# Nanobody side chains against a DUF503 protein

The target is a DUF503 domain-containing protein from Chloroflexota.

Target sequence: MVTISVLLTLHLPGVRSLKEKRAVVRSLTARLRGRLDLSAAEVGAQDQPRRAQIGFAVVSGDLATARRLAAEAQRFAAGELIGRAEIIDRAIEESVLHPD

Starting nanobody, numbered sequentially rather than by an antibody scheme: QVQLVETGGGLVQPGGSLRLSCTASGYSYDDYSDNWVRQAPGKGLEWLSGIGQFTGRIYYVDSVKGRFTISRDNAKNTLYLQMNSLQPDDTAVYFCARPEYGVETGSLTTYWGQGTQVTVSS

This is the structural model for those sequences.
């Protein structure tokens, strides 16, 4: 089993309140979950209106497929966030679990 | 490096239709996603629609759903946006945008076209 975890750090320069930030974050996470079948959530900076940390993960039996899904999710986020946020940092971790 | 060129903009009456094209040239080694984005006069950028190369999944912002259709011709390396039932508030410069992920570099870079003007006016 292969899991790839991605942590995006976002800057939201036009956001003035936590309510505005939540709208952007919830839209992105809902689309990652619903359109790409990923586990996704806001995982940090919850009390900062101009910063967000979004985590998502893919799971696959195949490393190449997991990598392509994780890459497409990052491209999707880059596209959908146009005009609303910038991705200022990305952290990626690949993990393999073997049944014993 | 990929270059993107939009065509098909113009002046159209309310209720009319236009089909925009975005032709990519140059070289892309990596997987990419194609998007349509617009900017109305005096406004910020608004993402409209996207299509992923790997999954083929298509996304729309709610405000254009049912009126706009994104499609792609891979043989011609051309992205399309069919726009129907156009209204004056659809007046904007329309851009194609292509996020690319470099597997070997880890970079995520978005390439942009120059834009094509769409004006909806009587």
């Amino acid at each position: 089993m292969v899991t790839i975890s991605v942590l995006l750090t976002l800057h939201l320069p036009g956001v003035r309140s936590l309510k505005e930030k939540r709208a952007v974050v919830r839209s992105l996470t809902a689309r990652l979950r619903g359109r790409l079948d990923l586990s996704a959530a806001e995982v940090g900076a919850q009390d900062q209106p101009r910063r967000a940390q979004i985590g998502f993960a893919v799971v696959s039996g195949d490393l190449a497929t997991a990598r392509r899904l994780a890459a497409e999710a990052q491209r999707f986020a880059a596209g959908e966030l146009i005009g609303r946020a910038e991705i200022i940092d990305r952290a990626i971790e690949e993990s393999v679990l073997h049944p014993d | 490096q990929v270059q993107l060129v939009e065509t098909g903009g113009g002046l159209v009456q309310p209720g009319g239709s236009l089909r925009l094209s975005c032709t990519a040239s140059g070289y892309s080694y990596d997987d990419y996603s194609d998007n349509w984005v617009r900017q109305a006069p005096g406004k910020g950028l608004e993402w409209l629609s996207g299509i992923g190369q790997f999954t083929g999944r298509i996304y729309y912002v709610d405000s254009v759903k049912g009126r706009f259709t994104i499609s792609r011709d891979n043989a011609k390396n051309t992205l399309y946006l069919q726009m129907n039932s156009l209204q004056p508030d659809d007046t904007a410069v329309y851009f194609c945008a292509r996020p690319e992920y470099g597997v070997e570099t880890g970079s995520l870079t978005t390439y942009w076209g120059q834009g094509t003007q769409v004006t909806v006016s009587s």

Every structure and every statement about binding here comes from a computed prediction, not from a measurement.

## The CDR1 and CDR3 loops

The first variant carries Asn35Arg in the binder's CDR1, and the modelled interaction gets much weaker. Asn35 only grazes target Gly79, and with arginine the nanobody can no longer be placed reliably. A plausible reading is that a long, charged side chain has too little room this close to the target helix. The starting design remains the running best.

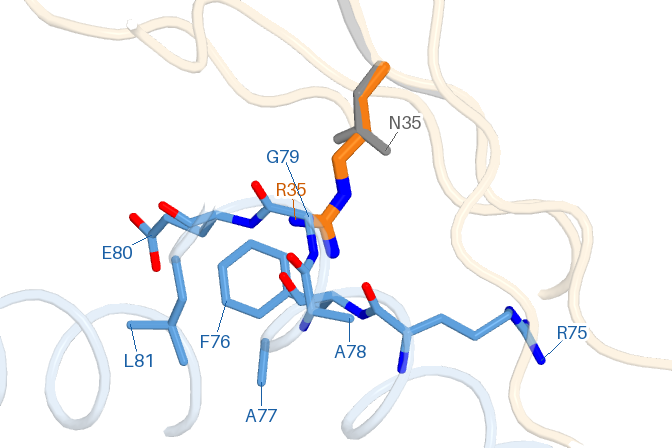
Asn35Arg, overlaid on the earlier pose beside target residues Arg75 to Leu81, with the old side chain gray, the new one orange and the target's residues blue. In every panel, a dashed line is a polar contact in that particular model; a bond that most other predictions lack is treated as absent in the text.

Gly106Val, in CDR3, brings a large predicted loss. Gly106 hydrogen-bonds through its backbone to target Arg90, whereas the valine variant has no dependable binding geometry. Glycine can adopt backbone angles that are difficult for a β-branched residue, so valine may distort the loop that presents this bond.

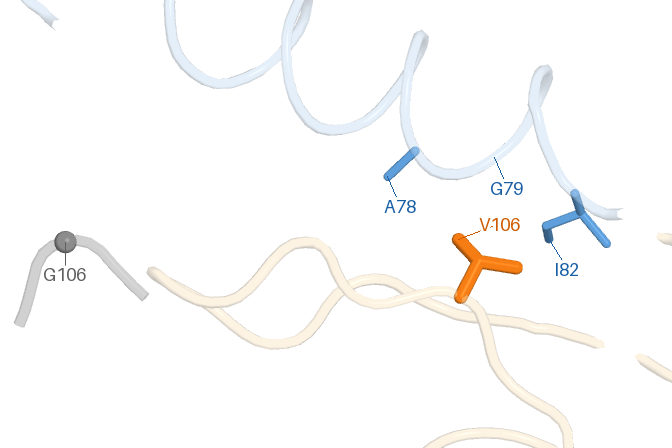
Gly106Val, overlaid on the earlier pose, with target Ala78, Gly79 and Ile82.

Back in CDR1, Tyr32Asp is disfavored by the calculation. Both the old and the new residue make only marginal contact with target Arg75, so the contacts do not explain the result. The aromatic ring may help support the binder's own loop.

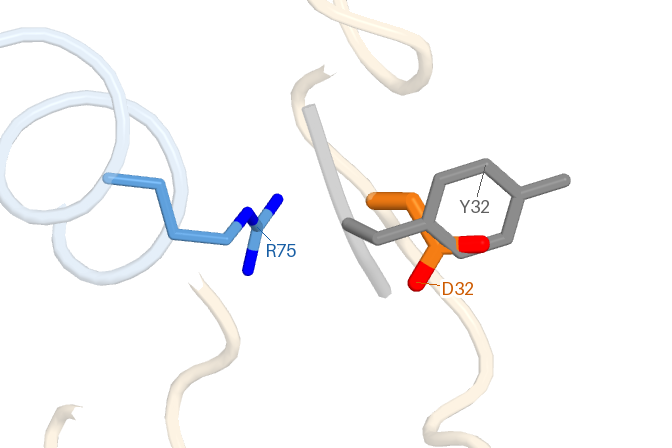
Tyr32Asp beside target Arg75.

With Gly106Asn in CDR3, predicted binding is essentially unchanged. Asparagine keeps the backbone hydrogen bond to target Arg90 and also bonds to it through its side chain, while binder Tyr101 gains packing against target Arg90 and Ile92. Position 106 can therefore accept a side chain in the model. Asparagine tolerates glycine-like backbone angles better than valine does, which could account for the difference between them. The added contacts bring no clear advantage, and the running best keeps Gly106.

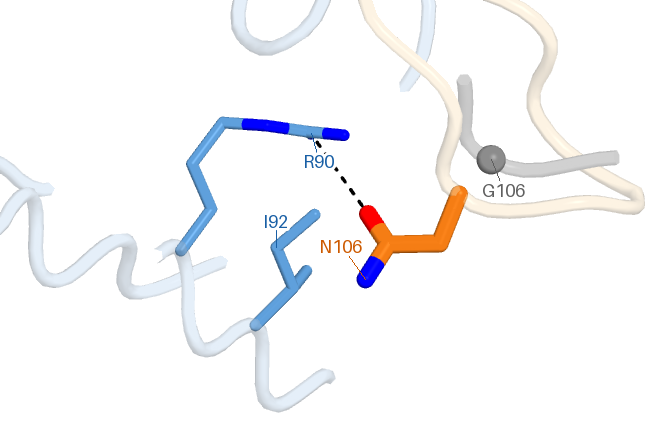
Gly106Asn with target Arg90 and Ile92.

Further along CDR3 comes Leu108Tyr, with which the modelled interface deteriorates sharply. Leu108 nestles among target Gln74, Arg75, Ala78 and Arg90. Although most of these are polar, their methylene groups offer a useful surface to an aliphatic side chain. The tyrosine variant yields no trustworthy complex, which suggests that its longer, rigid ring does not fit this space.

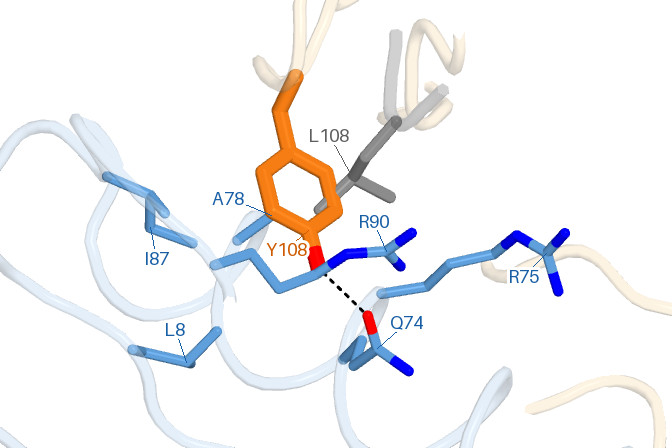
Leu108Tyr among target Leu8, Gln74, Arg75, Ala78, Ile87 and Arg90.

Glu100Tyr, also in CDR3, leaves the modelled interaction about as strong as before. Either residue merely brushes target Arg75, so the glutamate has no salt bridge to lose. Elsewhere, binder Phe54 gains packing against target Glu72, and binder Arg57 against target Leu36, without evident benefit. The replacement is not carried forward.

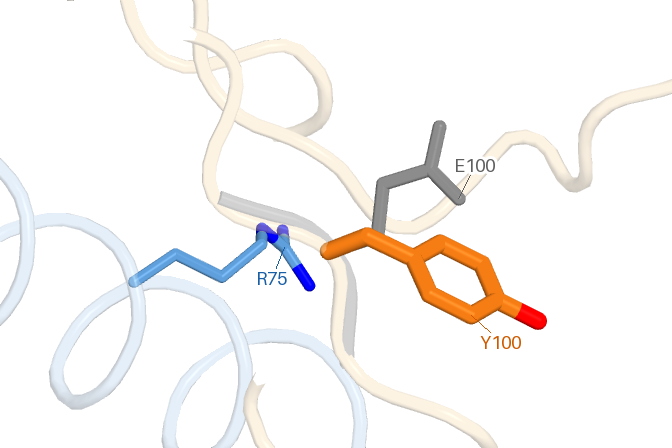
Glu100Tyr near target Arg75.

## CDR1 and the charged face of the target helix

Asp31Tyr, in CDR1, is predicted to diminish binding greatly. Asp31 forms a salt bridge with target Arg68, and once tyrosine takes its place the calculation finds no convincing arrangement of the two proteins. Either the lost negative charge or the added bulk could be responsible.

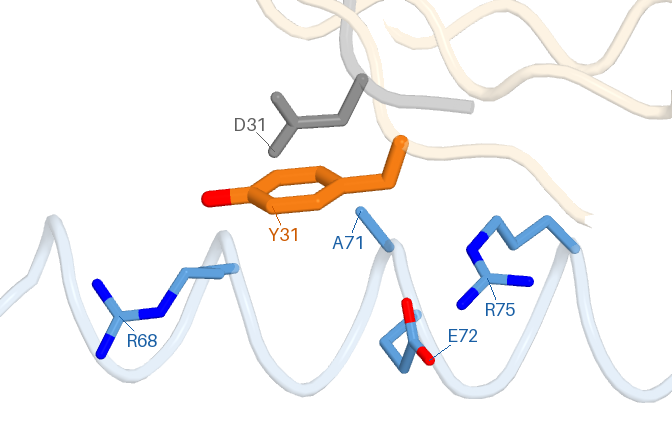
Asp31Tyr with target Arg68, Ala71, Glu72 and Arg75.

A smaller replacement at the same position, Asp31Val, also gives a large predicted loss. Valine is close to aspartate in size but cannot pair with target Arg68, and again the binder's placement is unreliable. Taken with the tyrosine variant, this points to the missing carboxylate more than to crowding.

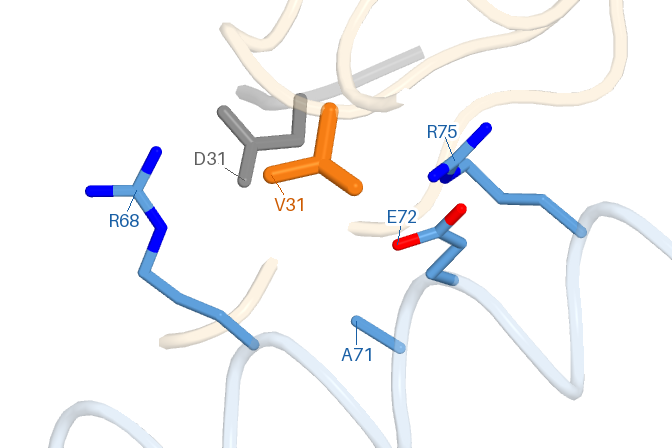
Asp31Val with target Arg68, Ala71, Glu72 and Arg75.

Ser33Asp, in the same loop, makes the modelled interaction stronger. Ser33 rests against target Arg75 and hydrogen-bonds to it. Aspartate keeps the packing and forms a salt bridge with that arginine. It also sits near the like charge of target Glu72, but the attraction apparently outweighs the repulsion. This variant becomes the running best, and Asp33 is carried forward.

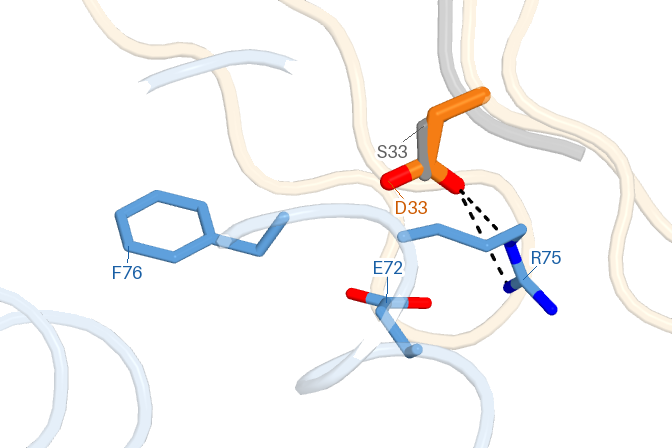
Ser33Asp with target Glu72, Arg75 and Phe76.

Tyr32Asp is now made on this new background, where it is strongly disfavored by the calculation. Position 32 still has only glancing contact with target Arg75. Binder Asp31 gains a backbone hydrogen bond to target Arg75, and binder Tyr101 gains packing against target Arg90, neither of which explains a loss. Beyond removing the ring, the replacement makes binder residues 30 to 34 all aspartates, and such concentrated charge may unsettle the loop. The predicted cost of a replacement can depend on its neighbors.

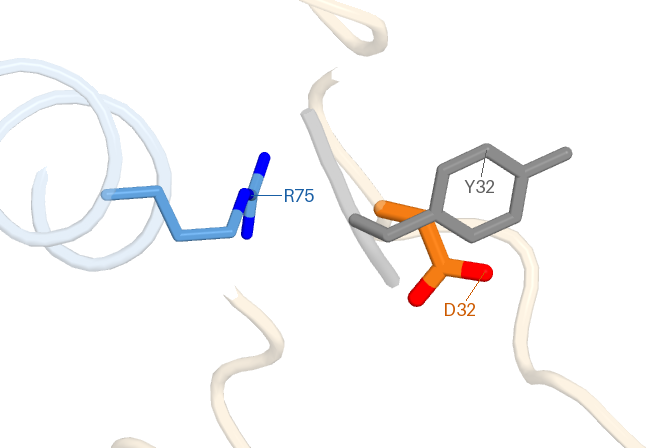
Tyr32Asp and target Arg75.

With Asp33Leu, the modelled interface deteriorates severely. Leucine lies against target Arg75 and Phe76 and removes the repulsion with target Glu72, but it gives up the salt bridge. In CDR2, binder Phe54 and Thr55 also lose their backbone hydrogen bonds to Glu72. A new backbone bond from binder Asp31 to target Arg75, and packing of binder Tyr101 against target Ile92, evidently do not compensate.

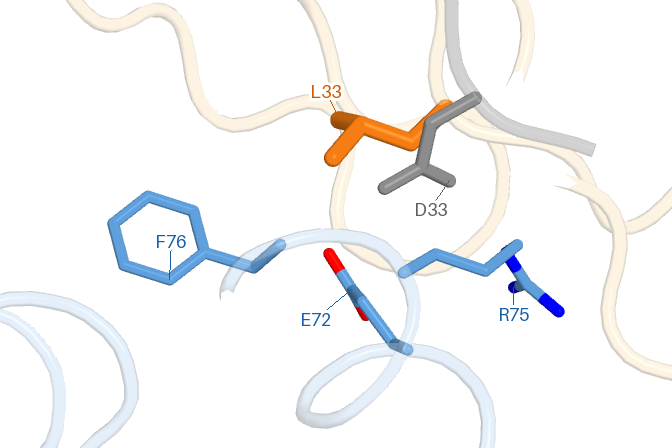
Asp33Leu with target Glu72, Arg75 and Phe76.

Asp33Tyr produces a predicted loss too, though a smaller one than leucine. The ring reaches across target Arg75, Phe76 and Gly79, and the tyrosine hydrogen-bonds to target Glu80. The surrounding gains and losses seen with leucine recur, and binder Arg57 additionally loses its salt bridge to target Asp37. Tyrosine's polar contact may soften the penalty, but neither larger residue seems to substitute for a compact acid paired with target Arg75. Asp33 stays.

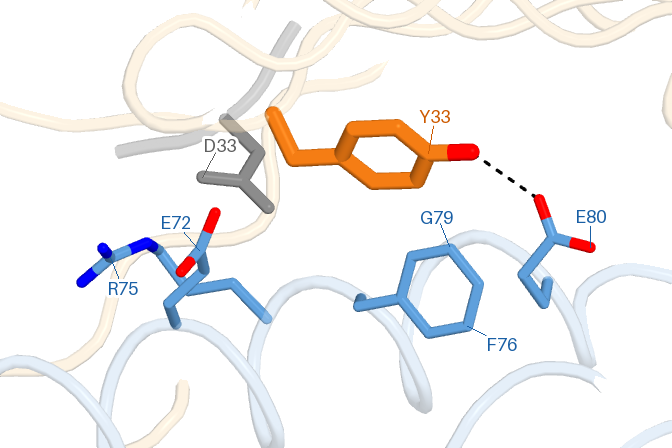
Asp33Tyr with target Glu72, Arg75, Phe76, Gly79 and Glu80.

## The base of CDR3

Pro99Ile is predicted to boost binding. Isoleucine sits against the same target residues as proline, Arg75 and Ala78, while binder Leu108 loses its contact with Ala78. The contacts alone do not account for the gain. The branched side chain may fill the space more snugly, or removing the proline ring may let the backbone relax. The running best now carries Asp33 and Ile99.

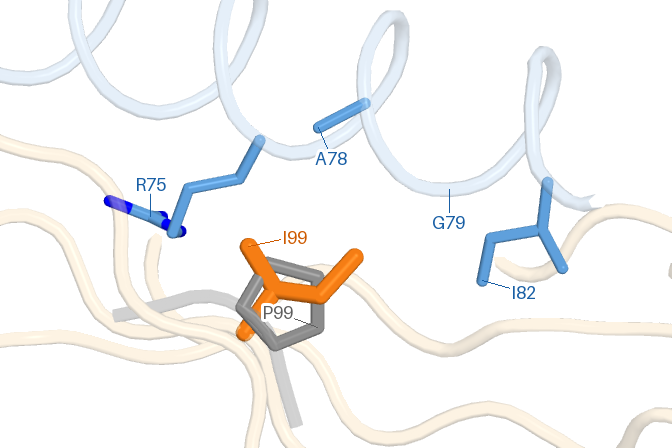
Pro99Ile with target Arg75, Ala78, Gly79 and Ile82.

## Around target Arg35 and Arg68

In CDR2, Arg57Gln is favored by the calculation. In the running best, Arg57 lies along target Arg35 and Leu36, hydrogen-bonds to the Arg35 backbone and forms a salt bridge with target Asp37. Glutamine trades these for a hydrogen bond to Arg35, and the backbone of binder Ile58 now bonds to that arginine as well. A neutral amide is perhaps a better neighbor for Arg35 than another positive charge, even at the price of a salt bridge. Gln57 joins the running best.

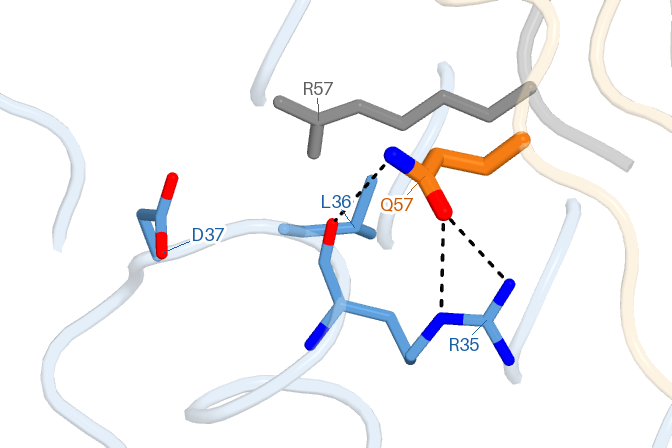
Arg57Gln with target Arg35, Leu36 and Asp37.

Phe54Glu, also in CDR2, makes the modelled interaction weaker. Phe54 covers target Arg68 and Leu69, and its backbone hydrogen-bonds to target Glu72. Glutamate keeps none of this and scarcely reaches Arg68, despite their opposite charges. Binder Asp31 also loses its salt bridge to Arg68, binder Thr55 loses its backbone bond to Glu72, and binder Asp33 is no longer near Glu72. These wider changes suggest that the ring helps seat both loops on the helix. Phe54 is retained.

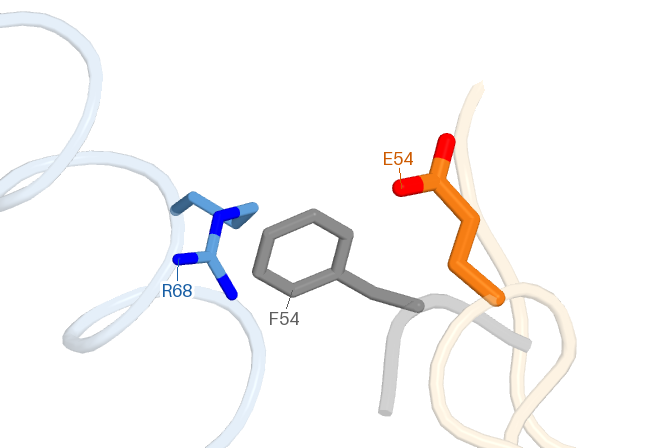
Phe54Glu beside target Arg68, with the old binder overlaid on the new pose.

Asp31Trp, in CDR1, leads to a large predicted loss. Tryptophan cannot reproduce the salt bridge to target Arg68, and the resulting complex is too uncertain for its contacts to be read. As with tyrosine and valine, the likeliest cause is the loss of the negative charge. The running best is unchanged.

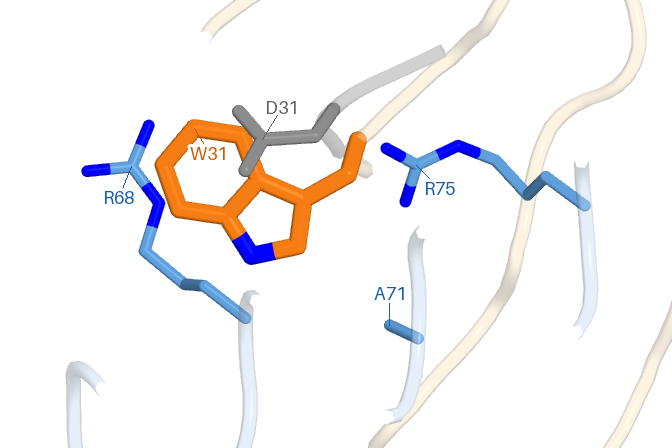
Asp31Trp, overlaid on the earlier pose, with target Arg68, Ala71 and Arg75.

## The whole interface

The best design overall combines Ser33Asp, Arg57Gln and Pro99Ile. Its modelled interaction is far stronger than that of the start, and its interface is predicted with confidence.

Final sequence: QVQLVETGGGLVQPGGSLRLSCTASGYSYDDYDDNWVRQAPGKGLEWLSGIGQFTGQIYYVDSVKGRFTISRDNAKNTLYLQMNSLQPDDTAVYFCARIEYGVETGSLTTYWGQGTQVTVSS

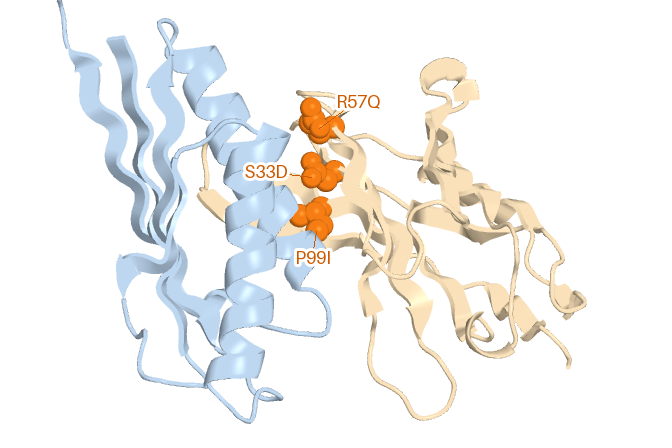
The final complex, with the target pale blue, the binder pale orange and the side chains that differ from the start shown as orange spheres.

The predictions favor a binder that meets the arginines of the target helix with short acidic side chains: Asp31 for target Arg68, and Asp33 for target Arg75. Around these pairs they favor well-fitted nonpolar packing, with binder Phe54 on target Arg68 and Leu69, Ile99 on target Arg75 and Ala78, and Leu108 among target Gln74, Arg75 and Arg90. Beside target Arg35, neutral glutamine is preferred to arginine at binder position 57. At binder position 106, either glycine or asparagine preserves the backbone bond to target Arg90.

Other modelled contacts complete the interface, although no variant tests them directly. Binder Thr55 bonds to target Glu72, Tyr59 lies against target Arg35 and Phe76, and Tyr101 covers target Ala71, Gln74 and Arg75. In the binder's framework, Val37, Leu45 and Trp112 gather around target Ile82, Trp47 rests on target Gly79 and Glu80, and Tyr60 and Asp62 make polar contacts with target Arg31.

The calculation argues against trading the binder's Asp31 or Asp33 for a hydrophobic or aromatic residue, and against putting an acid in place of Tyr32 or Phe54. It also disfavors arginine at binder position 35, valine at 106 and tyrosine at 108. Although this target surface is rich in arginine, added negative charge gives a predicted gain in these variants only where it actually forms a salt bridge.